The starting design is a 76-residue minibinder against a tail fiber assembly protein from the Pseudomonas fluorescens group. All structures and binding effects described here are predicted by computer, not measured in a laboratory.

Target sequence: MLYYSPGTCGFYDDKINSDIPKDSIEVTGEERSALLAGQGSLKVIAINSEGRPVLVDRTVPPEQVAARSDIELESRTTTANAKILLLAGRVDTLSYLLSDKSEQPAAAEIAELPVCEAQLKAWRQYSVSLGRITSSDGWPQAPAWPDIPE

Starting design: SLEELKRAMDFVLAEFGVTDKSKVLFSYDPYAESITFTVEHEGKIVKITIYLLAEGIFNVTIEVDGEKETKRLRLR

A model of the two together, with the target as the first chain:
């Protein structure tokens, strides 16, 4: 008789093995061959609702996926806040330089302002998207992450 | 990565007083980004699974007698 033990994740043969785990389920040679052939990085053996060993897709425990999503959101939010602070300060300084003729702004400083303004707008839009992500249909198991600004 | 998970495993093993970490058998699951191992503690078999959440951040699941606990671990 051939067996599968969910507790040990092993196959047994009572003609070869002296100890068959108590949780073992009798399987046919065809079942064992199919399970062995299909098991790998994408599939694992699970017990279905009828008590039979079957191949299913590998999954990460949902609570671990959710924890990863929470950490990722925290990291992205921290980065966005830092970028916005830096860019807002630079835009403010450049705007002052361009508004006061006594400061004699350089051509590079004049050209820098619209670049910083575009970057600031992009990071602010990104921050808005992050603030809404926990209300999206895919949260937390498959978040629709906004693209990170350049 | 396996390297990050082994760092966390070494830390947890030290918390259990394990001195020869090279002899601890573990199972690495790259899809789940986890490492699983057992230790004997106070006469009981303790099953430990560590999940990588982000760089230096882990969930440590500890199972004893069918009861599970999860604790956050941060390594610098």
């Amino acid at each position: 008789m051939l067996y599968y033990s969910p507790g040990t994740c092993g196959f047994y043969d009572d003609k070869i093995n002296s100890d068959i785990p108590k949780d073992s389920i009798e399987v046919t040679g065809e079942e064992r061959s199919a399970l062995l052939a299909g098991q790998g990085s994408l599939k694992v053996i699970a017990i279905n609702s009828e008590g039979r060993p079957v191949l299913v897709d590998r999954t990460v425990p949902p609570e671990q996926v959710a924890a990863r999503s929470d950490i990722e959101l925290e990291s992205r939010t921290t980065t966005a806040n830092a970028k916005i602070l830096l860019l807002a300060g630079r835009v403010d300084t450049l705007s002052y330089l361009l508004s006061d003729k006594s400061e004699q702004p350089a051509a590079a400083e004049i050209a820098e302002l619209p670049v910083c303004e575009a970057q600031l707008k992009a990071w602010r839009q990104y921050s808005v998207s992050l603030g809404r992500i926990t209300s999206s249909d895919g949260w937390p198991q498959a978040p629709a992450w906004p693209d990170i600004p350049e | 990565s396996l390297e990050e998970l082994k760092r966390a495993m070494d830390f947890v093993l030290a918390e259990f007083g394990v001195t020869d970490k090279s002899k601890v058998l573990f199972s690495y699951d790259p899809y789940a980004e986890s490492i699983t191992f057992t230790v004997e503690h106070e006469g009981k078999i303790v099953k430990i699974t560590i999940y990588l959440l982000a760089e230096g951040i882990f969930n440590v699941t500890i199972e004893v007698d069918g009861e599970k606990e999860t604790k956050r671990l941060r390594l610098r």

The binder rests its sheet against a target helix and the loop before it. Binder Leu53 packs against target Ala67, Arg68 and Ile71, and binder Ile57 also meets Ile71. Binder Ala32 and Leu52 make backbone hydrogen bonds to target Arg68, while binder Asn59 hydrogen-bonds to target Gln64. Binder Tyr51 lies against target Pro61 and Gln64, binder Tyr31 covers target Arg58, Thr59 and Val60, and binder Asp29 forms a salt bridge with Arg58.

Substitutions are always in the binder. Each design is built from and compared with the reference, the best design so far.

## Design 1

p.Ala32Gly changes the loop residue bonded to target Arg68, and p.Leu53Phe changes the strand residue packed against the target helix. The design ranks far worse, with no reliable pose. Glycine may loosen the loop, or phenylalanine may crowd the helix.

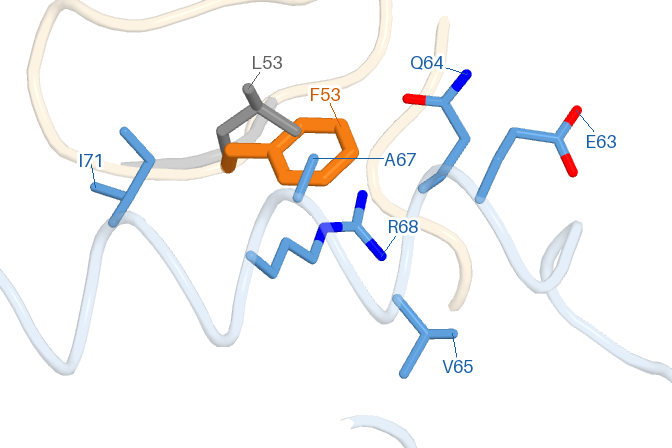
p.Leu53Phe overlaid on the reference pose near target Ala67, Arg68 and Ile71, with the old side chain gray, the new one orange and target residues blue. Throughout, dashed lines are the polar contacts of just the one model drawn; the text counts only contacts that most of the models share.

## Design 2

p.Leu53Trp enlarges the same packing residue, while p.Arg72Met replaces a strand residue that grazes target Ala67 and Ile71. The modelled interaction gets much weaker, and the binder's placement is uncertain. Tryptophan may be too bulky here, though the methionine could contribute.

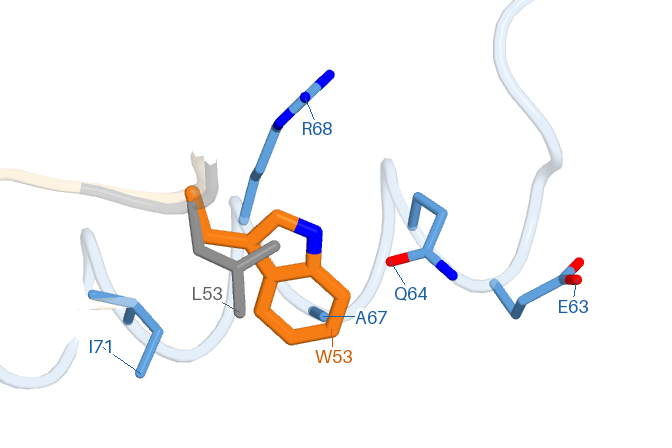
p.Leu53Trp overlaid on the reference pose near target Ala67, Arg68 and Ile71.

## Design 3

p.Ala32Tyr and p.Glu33Trp put aromatics where alanine bonds to target Arg68 and glutamate brushes it. This comes out far behind in the prediction. No dependable pose emerges; perhaps two large rings obstruct the backbone's approach to the arginine.

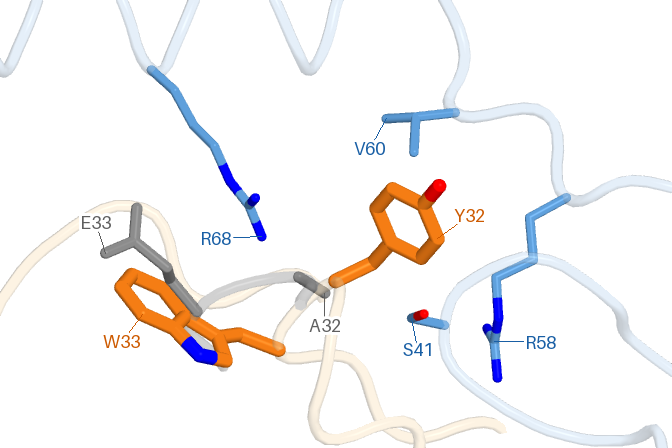
p.Ala32Tyr and p.Glu33Trp with target Ser41, Arg58, Val60 and Arg68.

## Design 4

p.Glu33Asn removes the acid beside target Arg68, and p.Leu52Asp adds one on a strand residue whose backbone bonds to that arginine. The pair ranks far worse and leaves the pose unresolved. Losing the glutamate could matter, as could aspartate's poor suitability for strands.

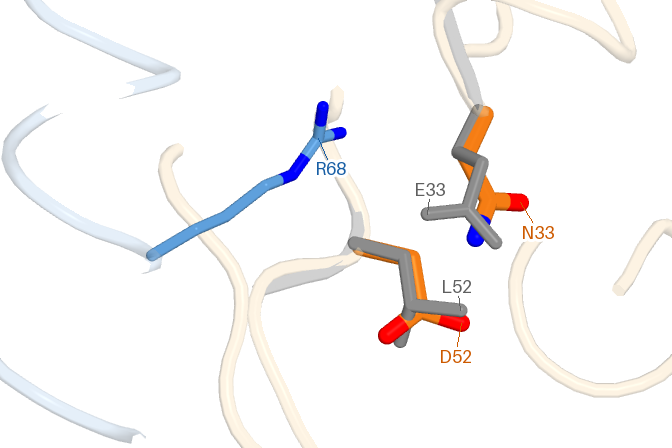
p.Leu52Asp and p.Glu33Asn overlaid on the reference pose beside target Arg68.

## Design 5

p.Leu53Glu puts a charge where leucine packs against the target helix. p.Arg74Tyr replaces a strand residue lightly touching target Ile71 and Glu74. The prediction puts this far behind, without a trustworthy pose. Burying a carboxylate against Ala67 and Ile71 is plausibly costly.

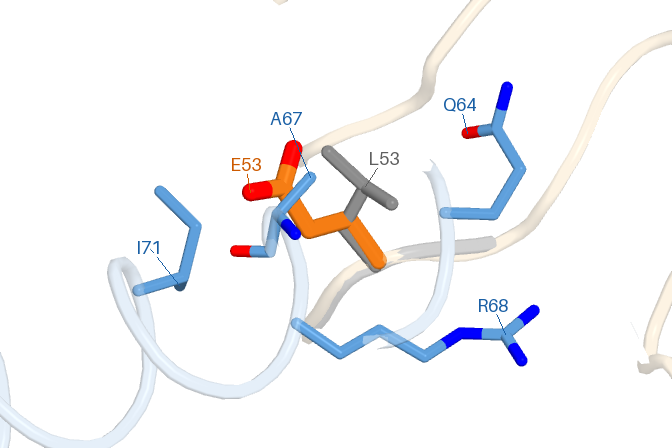
p.Leu53Glu overlaid on the reference pose near target Ala67, Arg68 and Ile71.

## Design 6

p.Phe26Trp and p.Ser27Ile alter a loop residue and the start of the first strand, neither in steady contact with the target. The modelled interaction gets much stronger, and this design becomes the reference.

Trp26 packs against target Asn48 and Ser49 and bonds backbone to backbone with Ser49. Ile27 lightly touches target Ala46, Ile47, Asn48, Val54 and Val56. Binder Tyr28 gains a backbone-to-backbone bond with target Ile47, while binder Pro30 and Tyr31 pick up target Ala46 and Val44, respectively. Binder Asp29 loses its salt bridge. The binder's edge apparently now pairs with a target strand, perhaps helped by tryptophan's broad ring and isoleucine's preference for strands. Neither substitution can be credited alone.

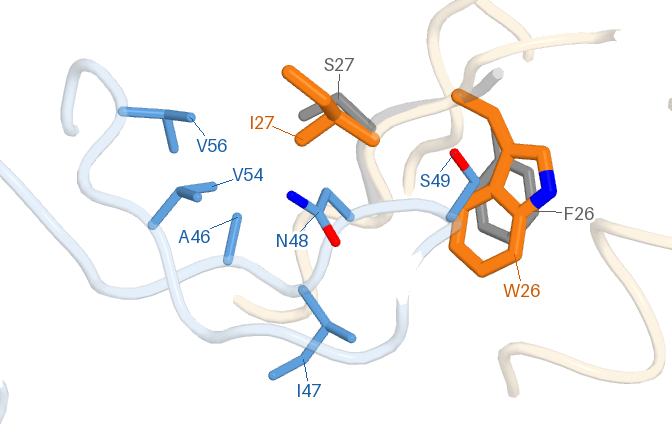
p.Phe26Trp and p.Ser27Ile near target Ala46, Ile47, Asn48 and Ser49, with the previous binder overlaid on the new pose.

## Design 7

p.Leu25Asp changes a loop residue that skims target Ser49. p.Asp29Ser changes a strand residue now only brushing target Val44, Ala46, Val56 and Asp57. The design ranks better and is carried forward as the reference.

Asp25 still skims Ser49, Ser29 lightly touches Ala46 and Val56, and binder Pro30 stops packing on Ala46. No new contact explains the gain, although removing an unpaired charge from a largely nonpolar patch may help.

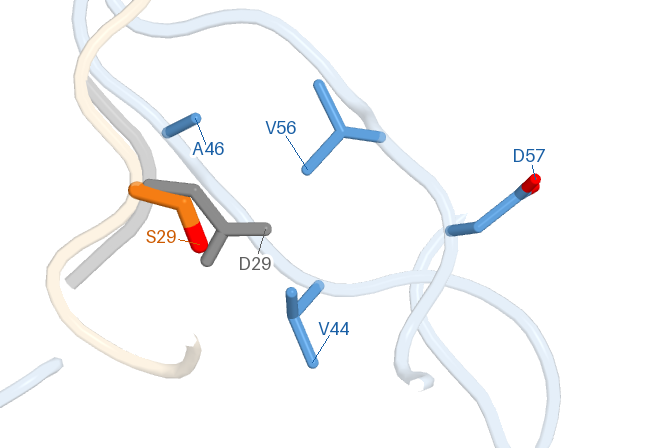
p.Asp29Ser with target Val44, Ala46, Val56 and Asp57.

## Design 8

p.Glu15Lys reverses a helix charge with no steady target contact, and p.Leu52Lys changes a residue bonded to target Arg68. The ranking is about the same, so the reference stays. Lys15 makes no lasting contact, and Lys52 keeps the bond, which uses its backbone.

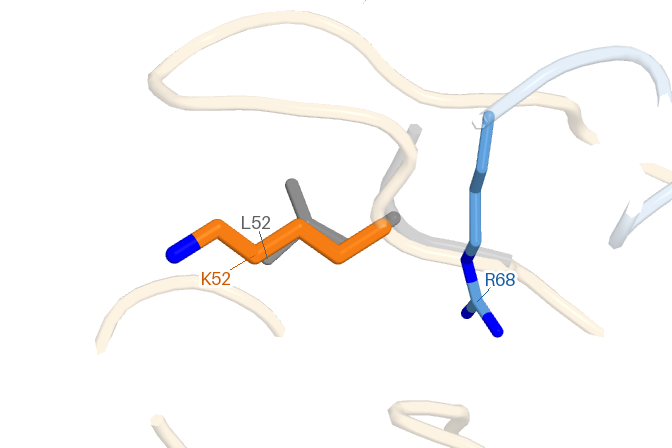
p.Leu52Lys beside target Arg68.

## Design 9

p.Leu2Met, at a helix position lacking steady target contact, accompanies p.Leu52Lys at the Arg68 bond. The prediction comes out roughly level. That bond persists, Met2 and binder Tyr28 pack on target Ile47, binder Pro30 meets target Pro6, and binder Lys68 forms a salt bridge with target Glu63. Binder Tyr31 loses target Thr59. Extra contacts evidently need not improve the ranking.

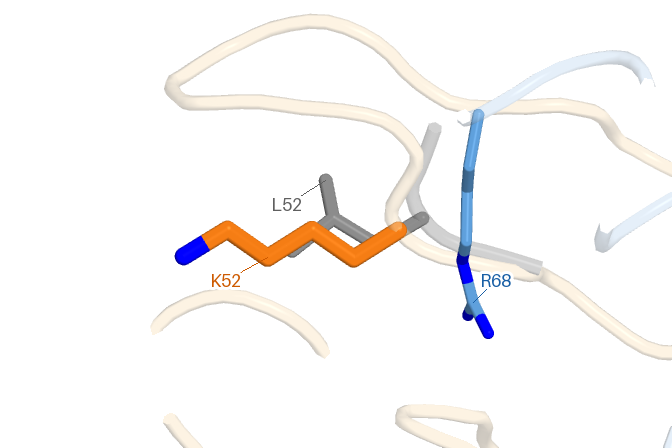
p.Leu52Lys and target Arg68.

## Design 10

p.Ile27Val trims a side chain lightly touching the target strands, and p.Leu53Glu replaces the leucine against the target helix. The design ranks far worse, with no credible pose. Glutamate, shared with design 5, is the likelier cause, though it is never tested alone.

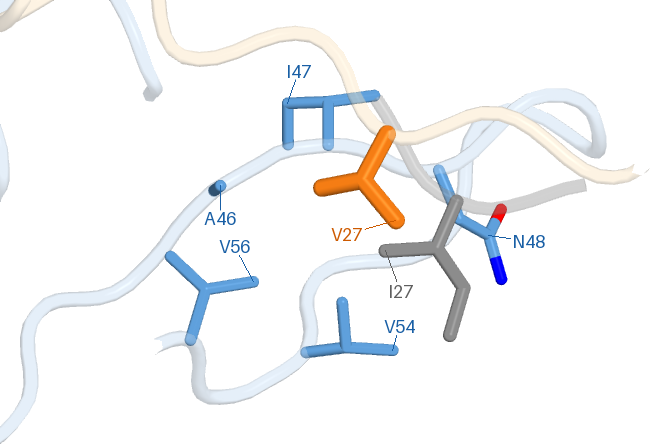
p.Ile27Val with target Ala46, Ile47, Asn48, Val54 and Val56.

## Design 11

p.Glu15Lys in the helix and p.Lys21Ser in a loop alter residues that do not steadily touch the target. The modelled interaction is essentially unchanged. Neither new side chain engages the target, which probably explains the indifference.

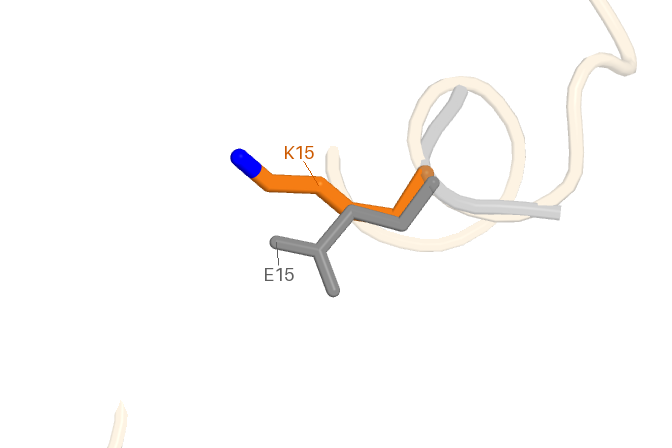
p.Glu15Lys, with no target residue close enough to draw.

## Design 12

p.Phe16Tyr adds a hydroxyl to a helix residue without steady target contact, alongside p.Leu52Lys at the Arg68 bond. This ranks about even with the reference. Tyr16 stays clear of the target and Lys52 retains the bond. Binder Tyr31 slips off target Thr59 at no evident cost.

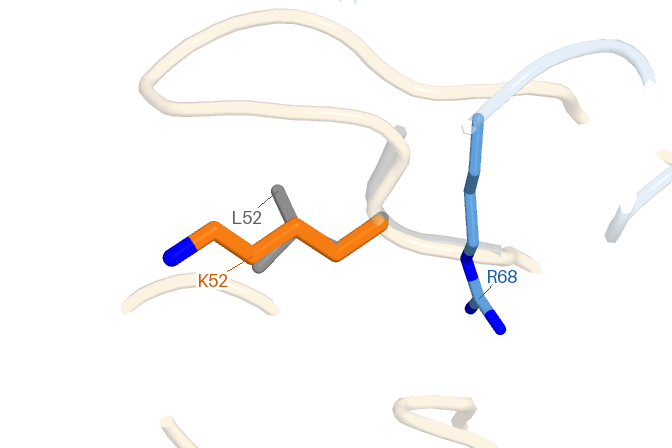
p.Leu52Lys next to target Arg68.

## Design 13

p.Lys21Ser, in a loop without lasting target contact, joins p.Leu52Lys at the Arg68 bond. The prediction hardly moves. Ser21 gains no contact and the backbone bond holds, again suggesting that position 52 does not require leucine.

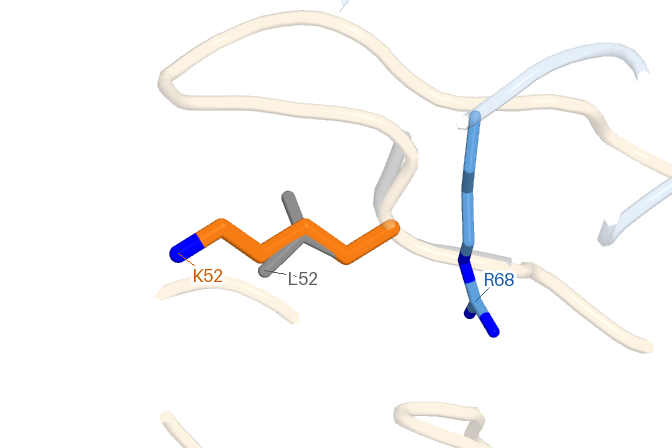
p.Leu52Lys shown with target Arg68.

## Design 14

p.Tyr31Asp replaces the ring covering target Val44, Arg58, Thr59 and Val60. p.Glu33Asp shortens an acid that, in this reference, makes a salt bridge and a backbone hydrogen bond with target Arg68. The modelled interaction becomes much weaker.

Asp31 keeps Val44 and forms a salt bridge with Arg58, but gives up the loop packing. Asp33 keeps only the backbone bond. The new ion pair apparently cannot repay the lost ring surface and glutamate's reach.

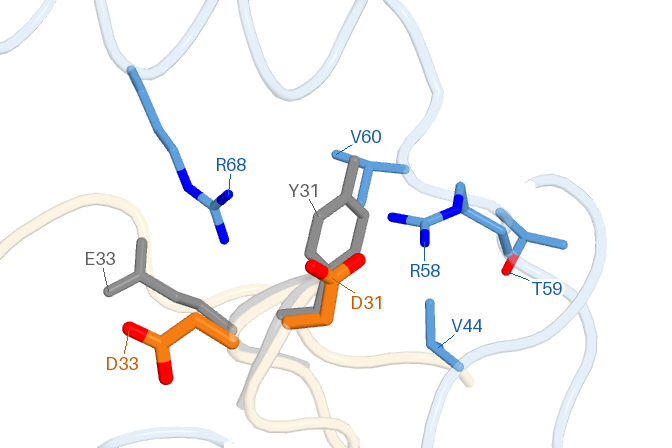
p.Tyr31Asp and p.Glu33Asp with target Val44, Arg58, Thr59, Val60 and Arg68.

## Design 15

p.Ser29Thr adds a methyl where serine brushes target Ala46 and Val56. p.Ala54Asp changes a strand residue grazing target Ile71. The design comes out behind in the prediction. Thr29 packs on Ala46 and Asp54 on Ile71, while binder Tyr31 loses target Thr59. Pressing a charge against isoleucine may be the cost, though threonine could also crowd its site.

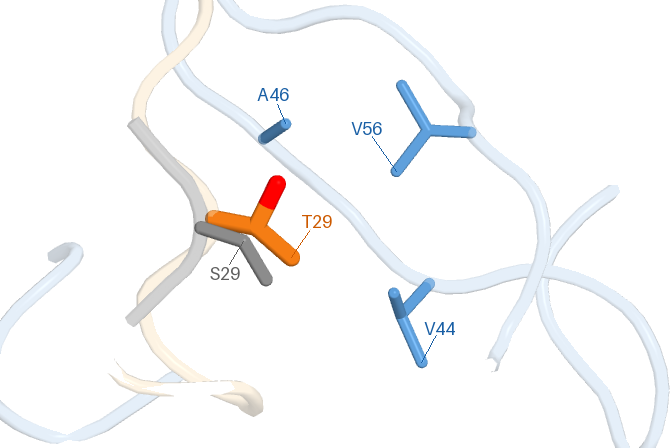
p.Ser29Thr with target Val44, Ala46 and Val56.

## Design 16

p.Val24Ala shrinks a loop residue that skims target Ser49. p.Asn59Met replaces the strand residue that packs against and hydrogen-bonds to target Gln64. The result ranks far worse.

Ala24 still skims Ser49, and Met59 packs on target Glu63 and Gln64 without the hydrogen bond. Binder Ala32 and Leu52 gain backbone bonds to Gln64, and binder Leu53 packs against it. Binder Ala32 and Glu33 lose their backbone bonds to target Arg68, and binder Tyr31 leaves target Thr59. This rearrangement suggests that asparagine helps position the target helix.

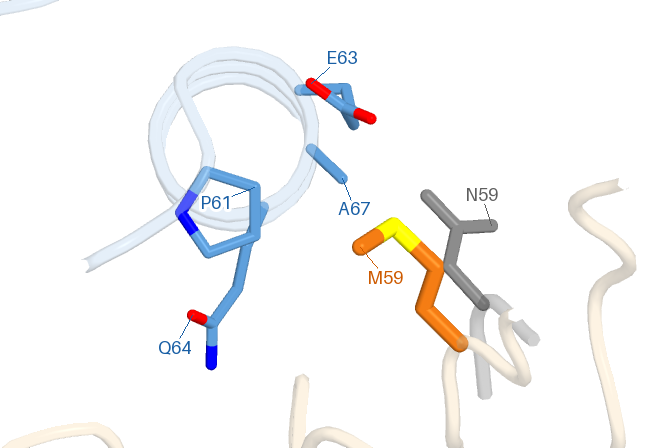
p.Asn59Met with target Pro61, Glu63, Gln64 and Ala67.

## Design 17

p.Phe11Tyr and p.Phe16Tyr add hydroxyls to helix residues with no steady target contact. The ranking stays about level. Neither tyrosine engages the target, so the interface presumably feels little difference.

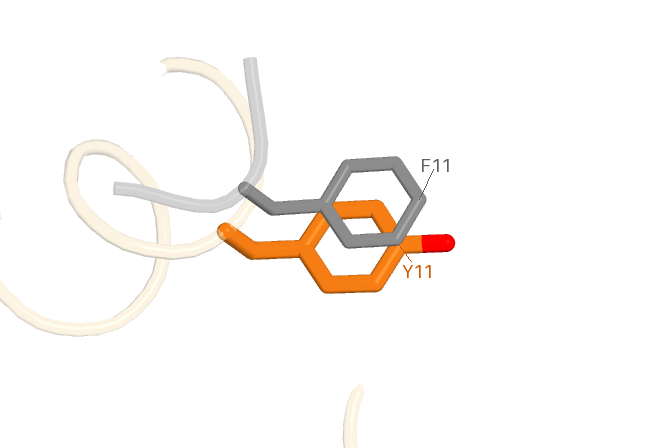
p.Phe11Tyr, with no target residue within drawing range.

## The best design and what the target wants

Design 7 is the best overall, carrying p.Leu25Asp, p.Phe26Trp, p.Ser27Ile and p.Asp29Ser. It ranks far better than the start, and its interface is predicted with confidence.

Final sequence: SLEELKRAMDFVLAEFGVTDKSKVDWIYSPYAESITFTVEHEGKIVKITIYLLAEGIFNVTIEVDGEKETKRLRLR

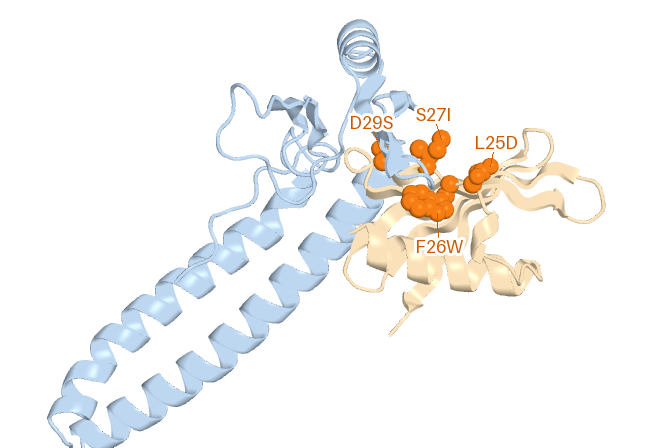
The whole final complex, with the target pale blue, the binder pale orange and side chains that differ from the start as orange spheres.

The predictions favor a binder that holds the target's strand, loop and helix together. Along the strand, they favor Trp26 with Ile27, backbone pairing from binder positions 26 and 28 to target Ser49 and Ile47, and a small neutral Ser29 alongside Asp25. Over the loop, they favor the rings of binder Tyr31 and Tyr51.

At the helix, they favor aliphatic binder Leu53 and Ile57 against target Ile71, and the Asn59 amide facing target Gln64. Target Arg68 is best served by the backbones of binder positions 32, 33 and 52, with a small Ala32 and a full-length Glu33. Position 52 tolerates lysine, and the changes tried in the binder's helix make little difference.

Since every substitution comes paired, individual blame is inferred. The predictions argue against aromatics or glutamate at binder position 53, glycine or tyrosine at 32, tryptophan or shorter side chains at 33, methionine at 59, and aspartate at 31, 52 or 54.